A tryptophan in a loop of HybE, a [NiFe]-hydrogenase assembly chaperone from Rhodocyclales, marked the site addressed by an 84-residue minibinder. Near it lay a second target loop carrying methionine, valine, proline and leucine. All structures and binding effects described here were predicted by computation, and none was measured.

Target sequence: MGTPATVFADDPSAPVQAAFARIGRERMREVPLCHAGLSVETVGFTHWDGLWVGVLITPWAMNLMVLPGGSAAFAPVRVGHTVEWAFPSGAYAFMGHQEDGLGEYHYCPLFSPMEAFEDQAAARAVAEEVMQSLFAAPVAPATAPGGMDRRAFFRRALGRGAPA

Starting binder: GEPDRIRSILRKMLEYARDQDLPEQEERLSKLLDVIKDADFDRDEAEEIIDEIYDIVDGIDDEDKEFPKRFLKFTLLNLRDRLR

Folding the sequences together gives this model.
Amino acid sequence: MGTPATVFADDPSAPVQAAFARIGRERMREVPLCHAGLSVETVGFTHWDGLWVGVLITPWAMNLMVLPGGSAAFAPVRVGHTVEWAFPSGAYAFMGHQEDGLGEYHYCPLFSPMEAFEDQAAARAVAEEVMQSLFAAPVAPATAPGGMDRRAFFRRALGRGAPA
Amino acid sequence: GEPDRIRSILRKMLEYARDQDLPEQEERLSKLLDVIKDADFDRDEAEEIIDEIYDIVDGIDDEDKEFPKRFLKFTLLNLRDRLR
Repeated sequence: MGTPATVFADDPSAPVQAAFARIGRERMREVPLCHAGLSVETVGFTHWDGLWVGVLITPWAMNLMVLPGGSAAFAPVRVGHTVEWAFPSGAYAFMGHQEDGLGEYHYCPLFSPMEAFEDQAAARAVAEEVMQSLFAAPVAPATAPGGMDRRAFFRRALGRGAPA
Repeated sequence: GEPDRIRSILRKMLEYARDQDLPEQEERLSKLLDVIKDADFDRDEAEEIIDEIYDIVDGIDDEDKEFPKRFLKFTLLNLRDRLR
């Protein structure tokens, strides 16, 4: 059992944005593959089944984020391991990370690097589509090949709102 | 094209290693860039080059660079996977 998670009674968008903006300023300046035209932005954080789920846009990645909102099932995930979270569209695998000032969060990478996005608005549009798709009931079993649900979900989101 | 993109990534990585005072990484990146600067290479060769960049990044031994190191490693794996 790891360090107790910080539980968010309210929308965690502000603390998430602050933590990742700080990481950008302090750790990611001049790092290759960062998109100079993008800034840190949270999109669509929604309380669901005792979790907060939303998309995080940064110059270096777009991630689906899960933060604790009261669920007893939320616990730290060790490096190299994943946890599965279920949403109306299906269940997906997430990795875990502990960040000072934010606590434990889980993430599912959607894009890295961010080079395919023309600008912030394009990235935001894809993030919004991801959140809409996450909460949509599954469409007929035209699913991508099994084994990589995370990648299949991401490819579907990408294919709809092709960057640029 | 793809070779130009990989060379661009390498040049930025070299500049980063130099700026961050990472001489082992700087030396390895410089040698790799010299090998490929004017070359055409195919997808298999591109994968090998990306794997080499990954190994160079993996060798960064600086606690303060763990976040960018993890990002770079993850991103390089994604680039490689897109070639397959």

Binder helix 4 set F67 and F71 against that tryptophan, W60, and against target M28, while F74, T75 and N78 met the target loop at S112 and P113. Binder helix 1 lay along target V31, P32 and L33. Each candidate was made from the baseline, the best design up to that point, and compared with it.

Candidate 1, F71L/L72V, ranked far lower than the starting design. Binder F71 had nestled among target M28, V31, L33, C34 and W60, with L72 resting on target V31 and P32. The variant could not be placed reliably, so its contacts were unknown. Both replacements were smaller but still hydrophobic, suggesting that this patch needed volume as well as nonpolar character.

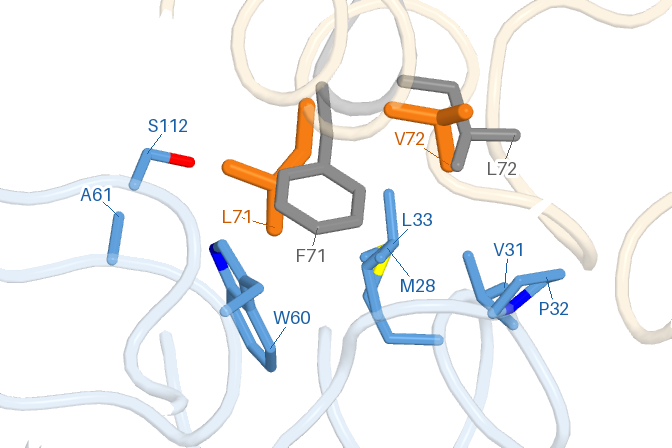
F71L/L72V laid onto the earlier pose, with old side chains in gray, new ones in orange and target residues, including M28, V31 and W60, in blue. These views use one predicted model apiece and draw its polar contacts as dashes; only those that persist from model to model count as bonds in the text.

With candidate 2, Y16Q/F67Y/N78D, the modelled interface deteriorated sharply. Binder Q16 still reached target V31 but lost P32. On helix 4, Y67 gained a hydrogen bond to target W60, D78 traded a backbone hydrogen bond to target S112 for salt bridges with R151 and R155, and binder R70 engaged target Y107. Aromatic rings stack well on proline, so the loss at position 16 may have outweighed these gains, although it was not tested alone.

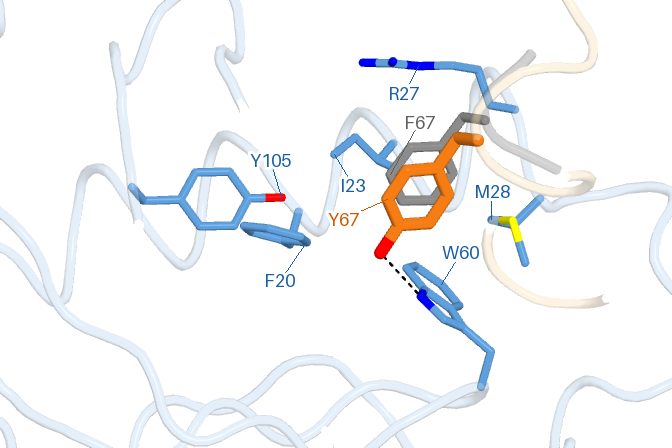
F67Y beside target F20, I23, M28 and W60.

Candidate 3 carried R70K/L79N and came out far behind in the prediction. Neither original residue had held a steady contact with the target. K70 only grazed target H97, as N79 did target P113, and the salt bridge from binder R5 to target E115 disappeared. These changes hardly explained so large a decline; asparagine, a poor helix former, may have unsettled helix 4.

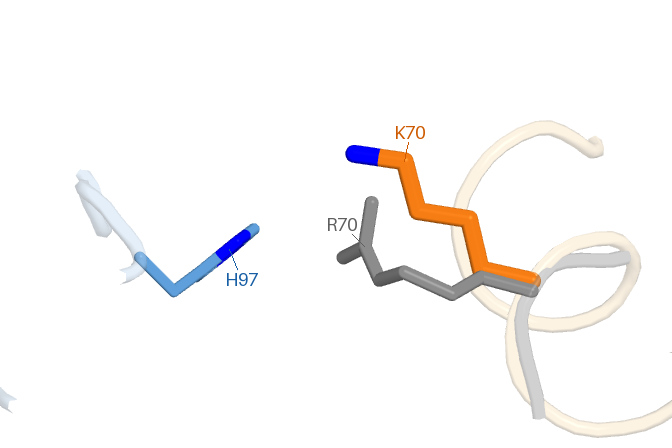
R70K near target H97.

Candidate 4, T75V, outperformed the starting design in silico and became the baseline. Old and new side chains both lay against target L33 and P113. Valine has nearly the shape of threonine, with a methyl group in place of the hydroxyl, so the gain probably came from removing a polar group from between nonpolar neighbours.

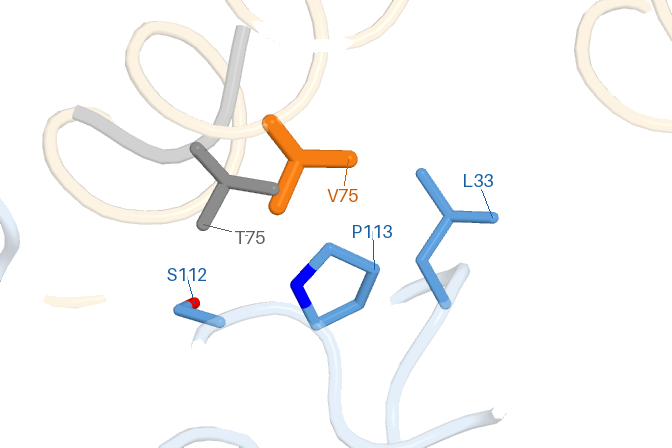
T75V with target L33, S112 and P113.

Candidate 5, F67Y, ranked about level with the new baseline and was not kept. The ring remained against target I23, M28 and W60, gaining a hydrogen bond to W60 and losing contact with target A164. The pocket evidently had room for a hydroxyl, but the new bond may only have repaid the cost of taking that group out of water.

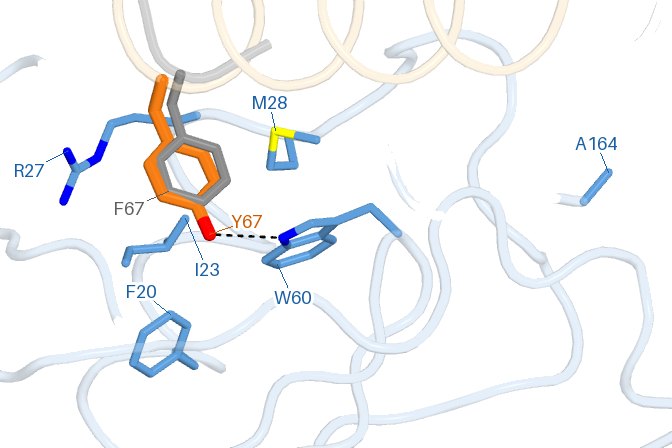
F67Y with target I23, M28, W60 and A164.

Predicted affinity increased in candidate 6, F67Y/F74M/N78D, and all three mutations were carried forward. Y67 again hydrogen-bonded to target W60. Binder position 74 left target S112 and the C-terminal tail for M95 and P109, while D78 exchanged the backbone hydrogen bond for a salt bridge with target R155. The whole binder shifted: its D81 paired with target R151, and its K12 and E15 gained contacts on target L33 and P32 as its I9 and M13 lost theirs.

A flexible methionine and an acid facing arginines both suited their surroundings, but neither could be credited alone. Since F67Y and N78D had also appeared in candidate 2, suspicion for that decline fell more heavily on Y16Q, although the backgrounds differed.

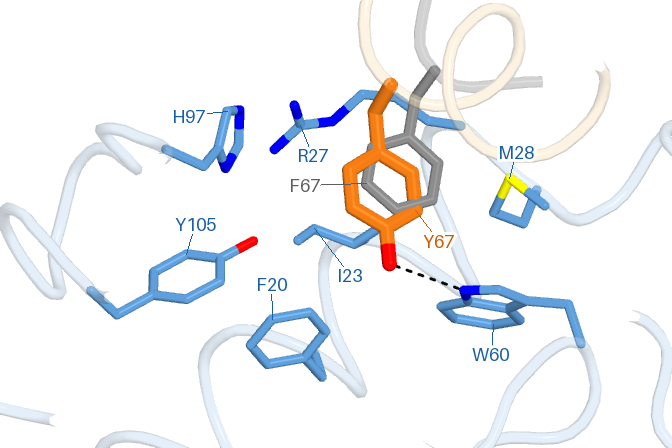
F67Y among target F20, I23, M28 and W60.

Candidate 7, K12W/Y16F/L77Y, underperformed in silico by a wide margin. Binder K12 and Y16 had together covered target V31, P32 and L33, whereas L77 had only brushed target R151. No dependable pose emerged for the variant. A bulky tryptophan might have crowded the target loop, but the cause remained unresolved.

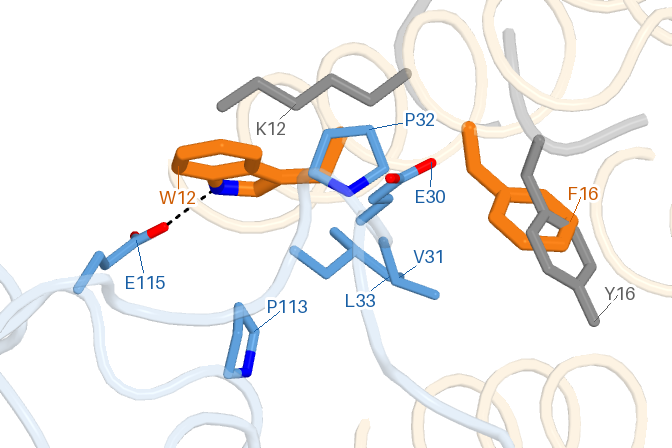
K12W and Y16F along target E30, V31, P32 and L33.

Candidate 8, M13G, ranked lower. The methionine had made only glancing contact with target L33, and glycine made no lasting contact at all. So small a loss pointed to an indirect cause: glycine favors flexibility and may have loosened helix 1 or its packing within the binder.

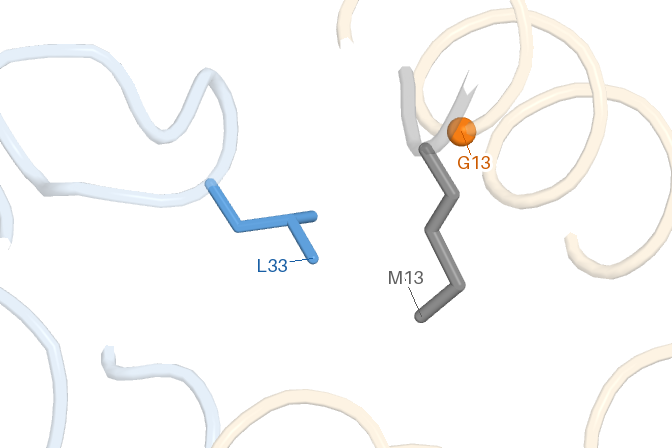
M13G near target L33.

For candidate 9, R70Q/F71N, predicted affinity decreased. Q70 gave up the arginine's contact with target H97. N71 retained target M28 and W60 but no longer reached V31, L33 or P113. A small amide was a poor match for that hydrophobic surface, and the result agreed with candidate 1 in suggesting a need for the ring, though neither changed position 71 alone.

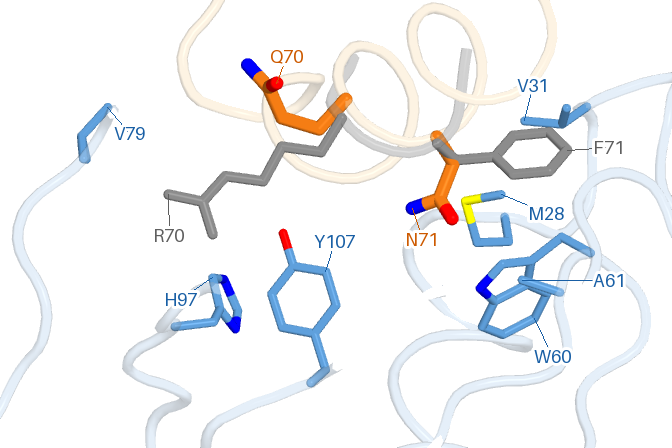
R70Q/F71N with target M28, V31, W60 and H97.

Candidate 10 combined D64F/L72Q/R82S and ranked far below the baseline. Binder D64 had lightly touched target R27, L72 had skimmed target V31 and L33, and R82 had sat near the like charge of target R155. The variant had no trustworthy pose, and those sparse contacts did not explain the decline. As in candidate 1, L72 had been replaced, raising the possibility that it supported the binder's own fold.

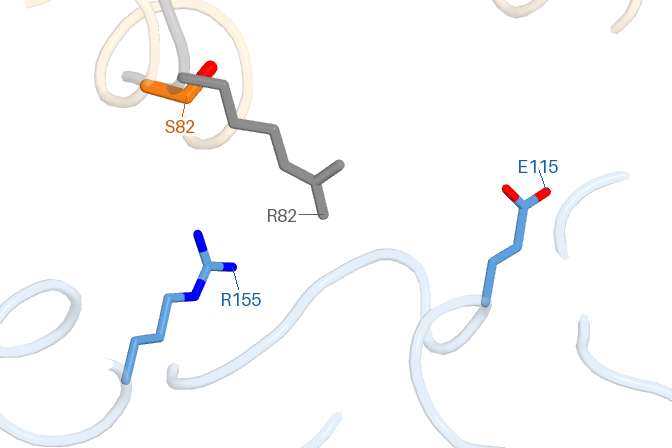
R82S with target E115 and R155.

In candidate 11, D19V/E66Y, the modelled interface deteriorated greatly. Binder position 19 stayed at the fringe of target E30, Y66 gained contact with target H97, and binder R70 settled against target Y107. The contacts therefore offered no explanation. Replacing two acids with more hydrophobic residues may have disturbed the binder's charge balance.

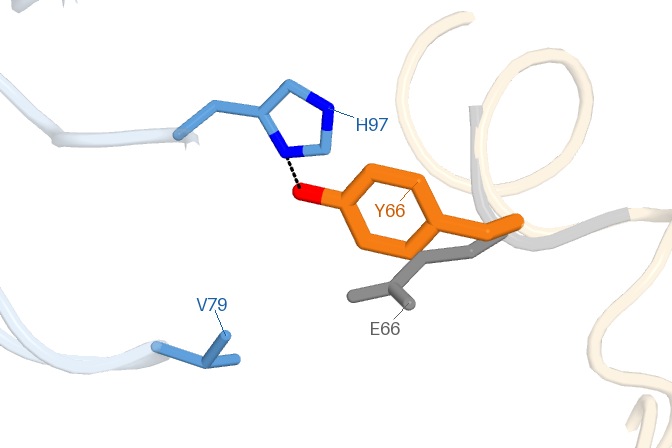
E66Y near target V79 and H97.

Candidate 12, P68V/R70M, came out ahead in the prediction and became the baseline. Binder position 68 moved its contact from target M28 to V31, and M70 kept target H97 while adding Y107. Binder M74 also turned from target M95 to Y107, and D78 came to rest on target S112. Methionine fits well against aromatic rings, so better coverage of Y107 was a plausible cause, although removing the proline could also have contributed.

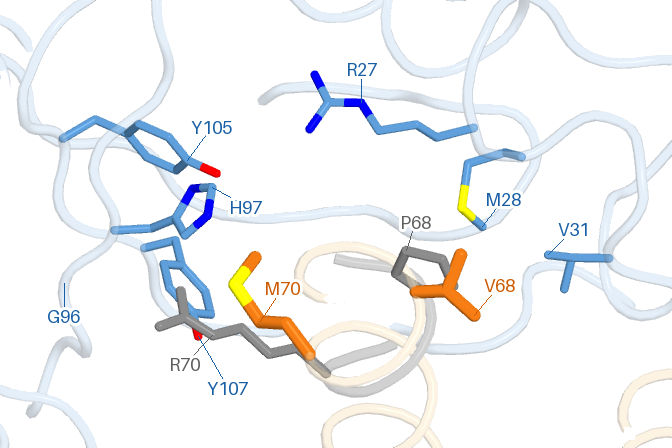
P68V/R70M with target M28, V31, H97 and Y107.

Candidate 13, M70Y/R82Y, underperformed that baseline in silico. Y70 hydrogen-bonded to target Y107 but lost H97, and Y82 scarcely reached target R155. Contacts from binder Y67 to target F20 and from binder D78 to target S112 also lapsed. The rigid ring at position 70 may have fitted less readily than methionine, though its effect could not be separated from that of R82Y.

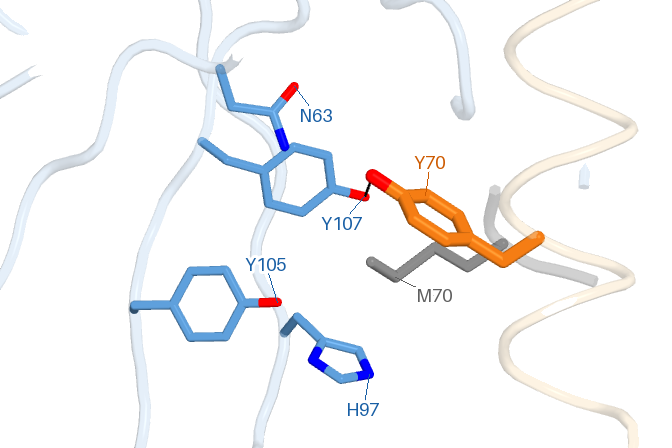
M70Y among target N63, H97, Y105 and Y107.

Predicted affinity decreased with candidate 14, Y16W/L72I/V75M. W16 kept target V31 and P32 but lost E30, I72 remained marginal, and M75 added target L33 to S112 and P113. Meanwhile binder F71, M74 and D78 lost their contacts with target V31, P109 and S112, respectively. The larger side chains may have nudged helix 4 out of its close fit.

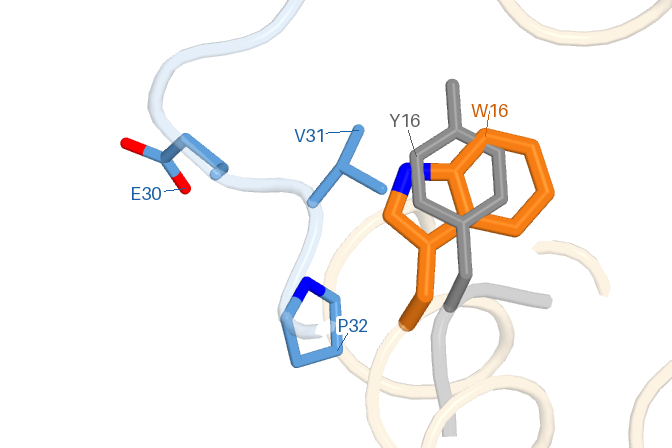
Y16W beside target E30, V31 and P32.

Candidate 15, M74W, left predicted affinity essentially unchanged, and methionine was retained. Tryptophan preserved the contacts with target Y107 and P109 and extended to A61 and N63. The site apparently accommodated a large ring without rewarding it.

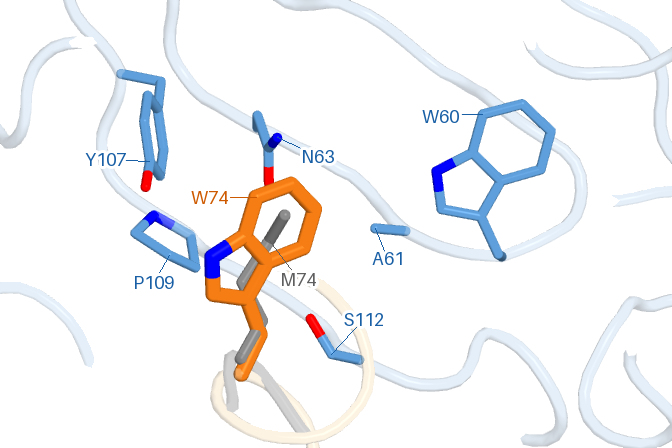
M74W with target A61, N63, Y107 and P109.

The best design overall was candidate 12, which carried F67Y/P68V/R70M/F74M/T75V/N78D relative to the start. It ranked far higher than the starting binder, and its interface was predicted with confidence.

Final binder: GEPDRIRSILRKMLEYARDQDLPEQEERLSKLLDVIKDADFDRDEAEEIIDEIYDIVDGIDDEDKEYVKMFLKMVLLDLRDRLR

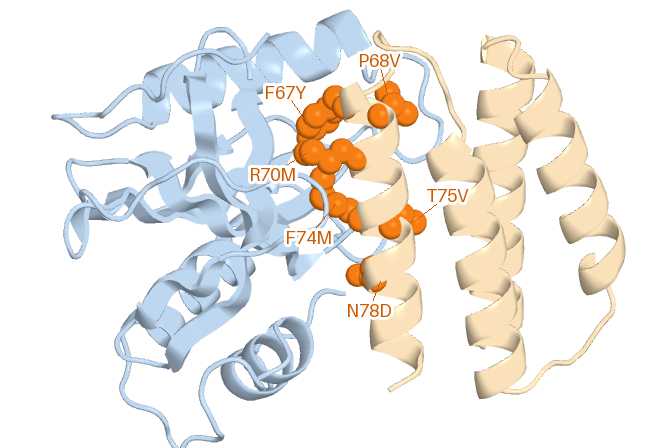
The final complex, with the target in pale blue, the binder in pale orange and the side chains that differ from the start as orange spheres.

Taken together, the predictions favored a binder helix with a hydrophobic face toward HybE. Aromatic residues at binder positions 67 and 71 covered target M28 and W60, with phenylalanine and tyrosine serving about equally at 67. Valine was preferred to threonine at 75, the only gain traced to a single mutation. Valine at 68 and methionines at 70 and 74 were favored as parts of combinations, the methionines covering target H97, Y107 and P109, and tryptophan was tolerated at 74. Around this core, binder K12, E15 and Y16 lay over target P32, binder D78 and D81 paired with target R151, and binder R84 paired with target D149.

The predictions disfavored glycine at binder position 13. Less certainly, because the mutations came in groups, they disfavored smaller or polar residues at 71, replacement of Y16, L72 or L79, added bulk at 12 and 75, and hydrophobic substitutes for the acids at 19 and 66. Extra contacts alone were no guarantee of higher predicted affinity; the favored designs preserved the aromatic core and matched the chemistry around it.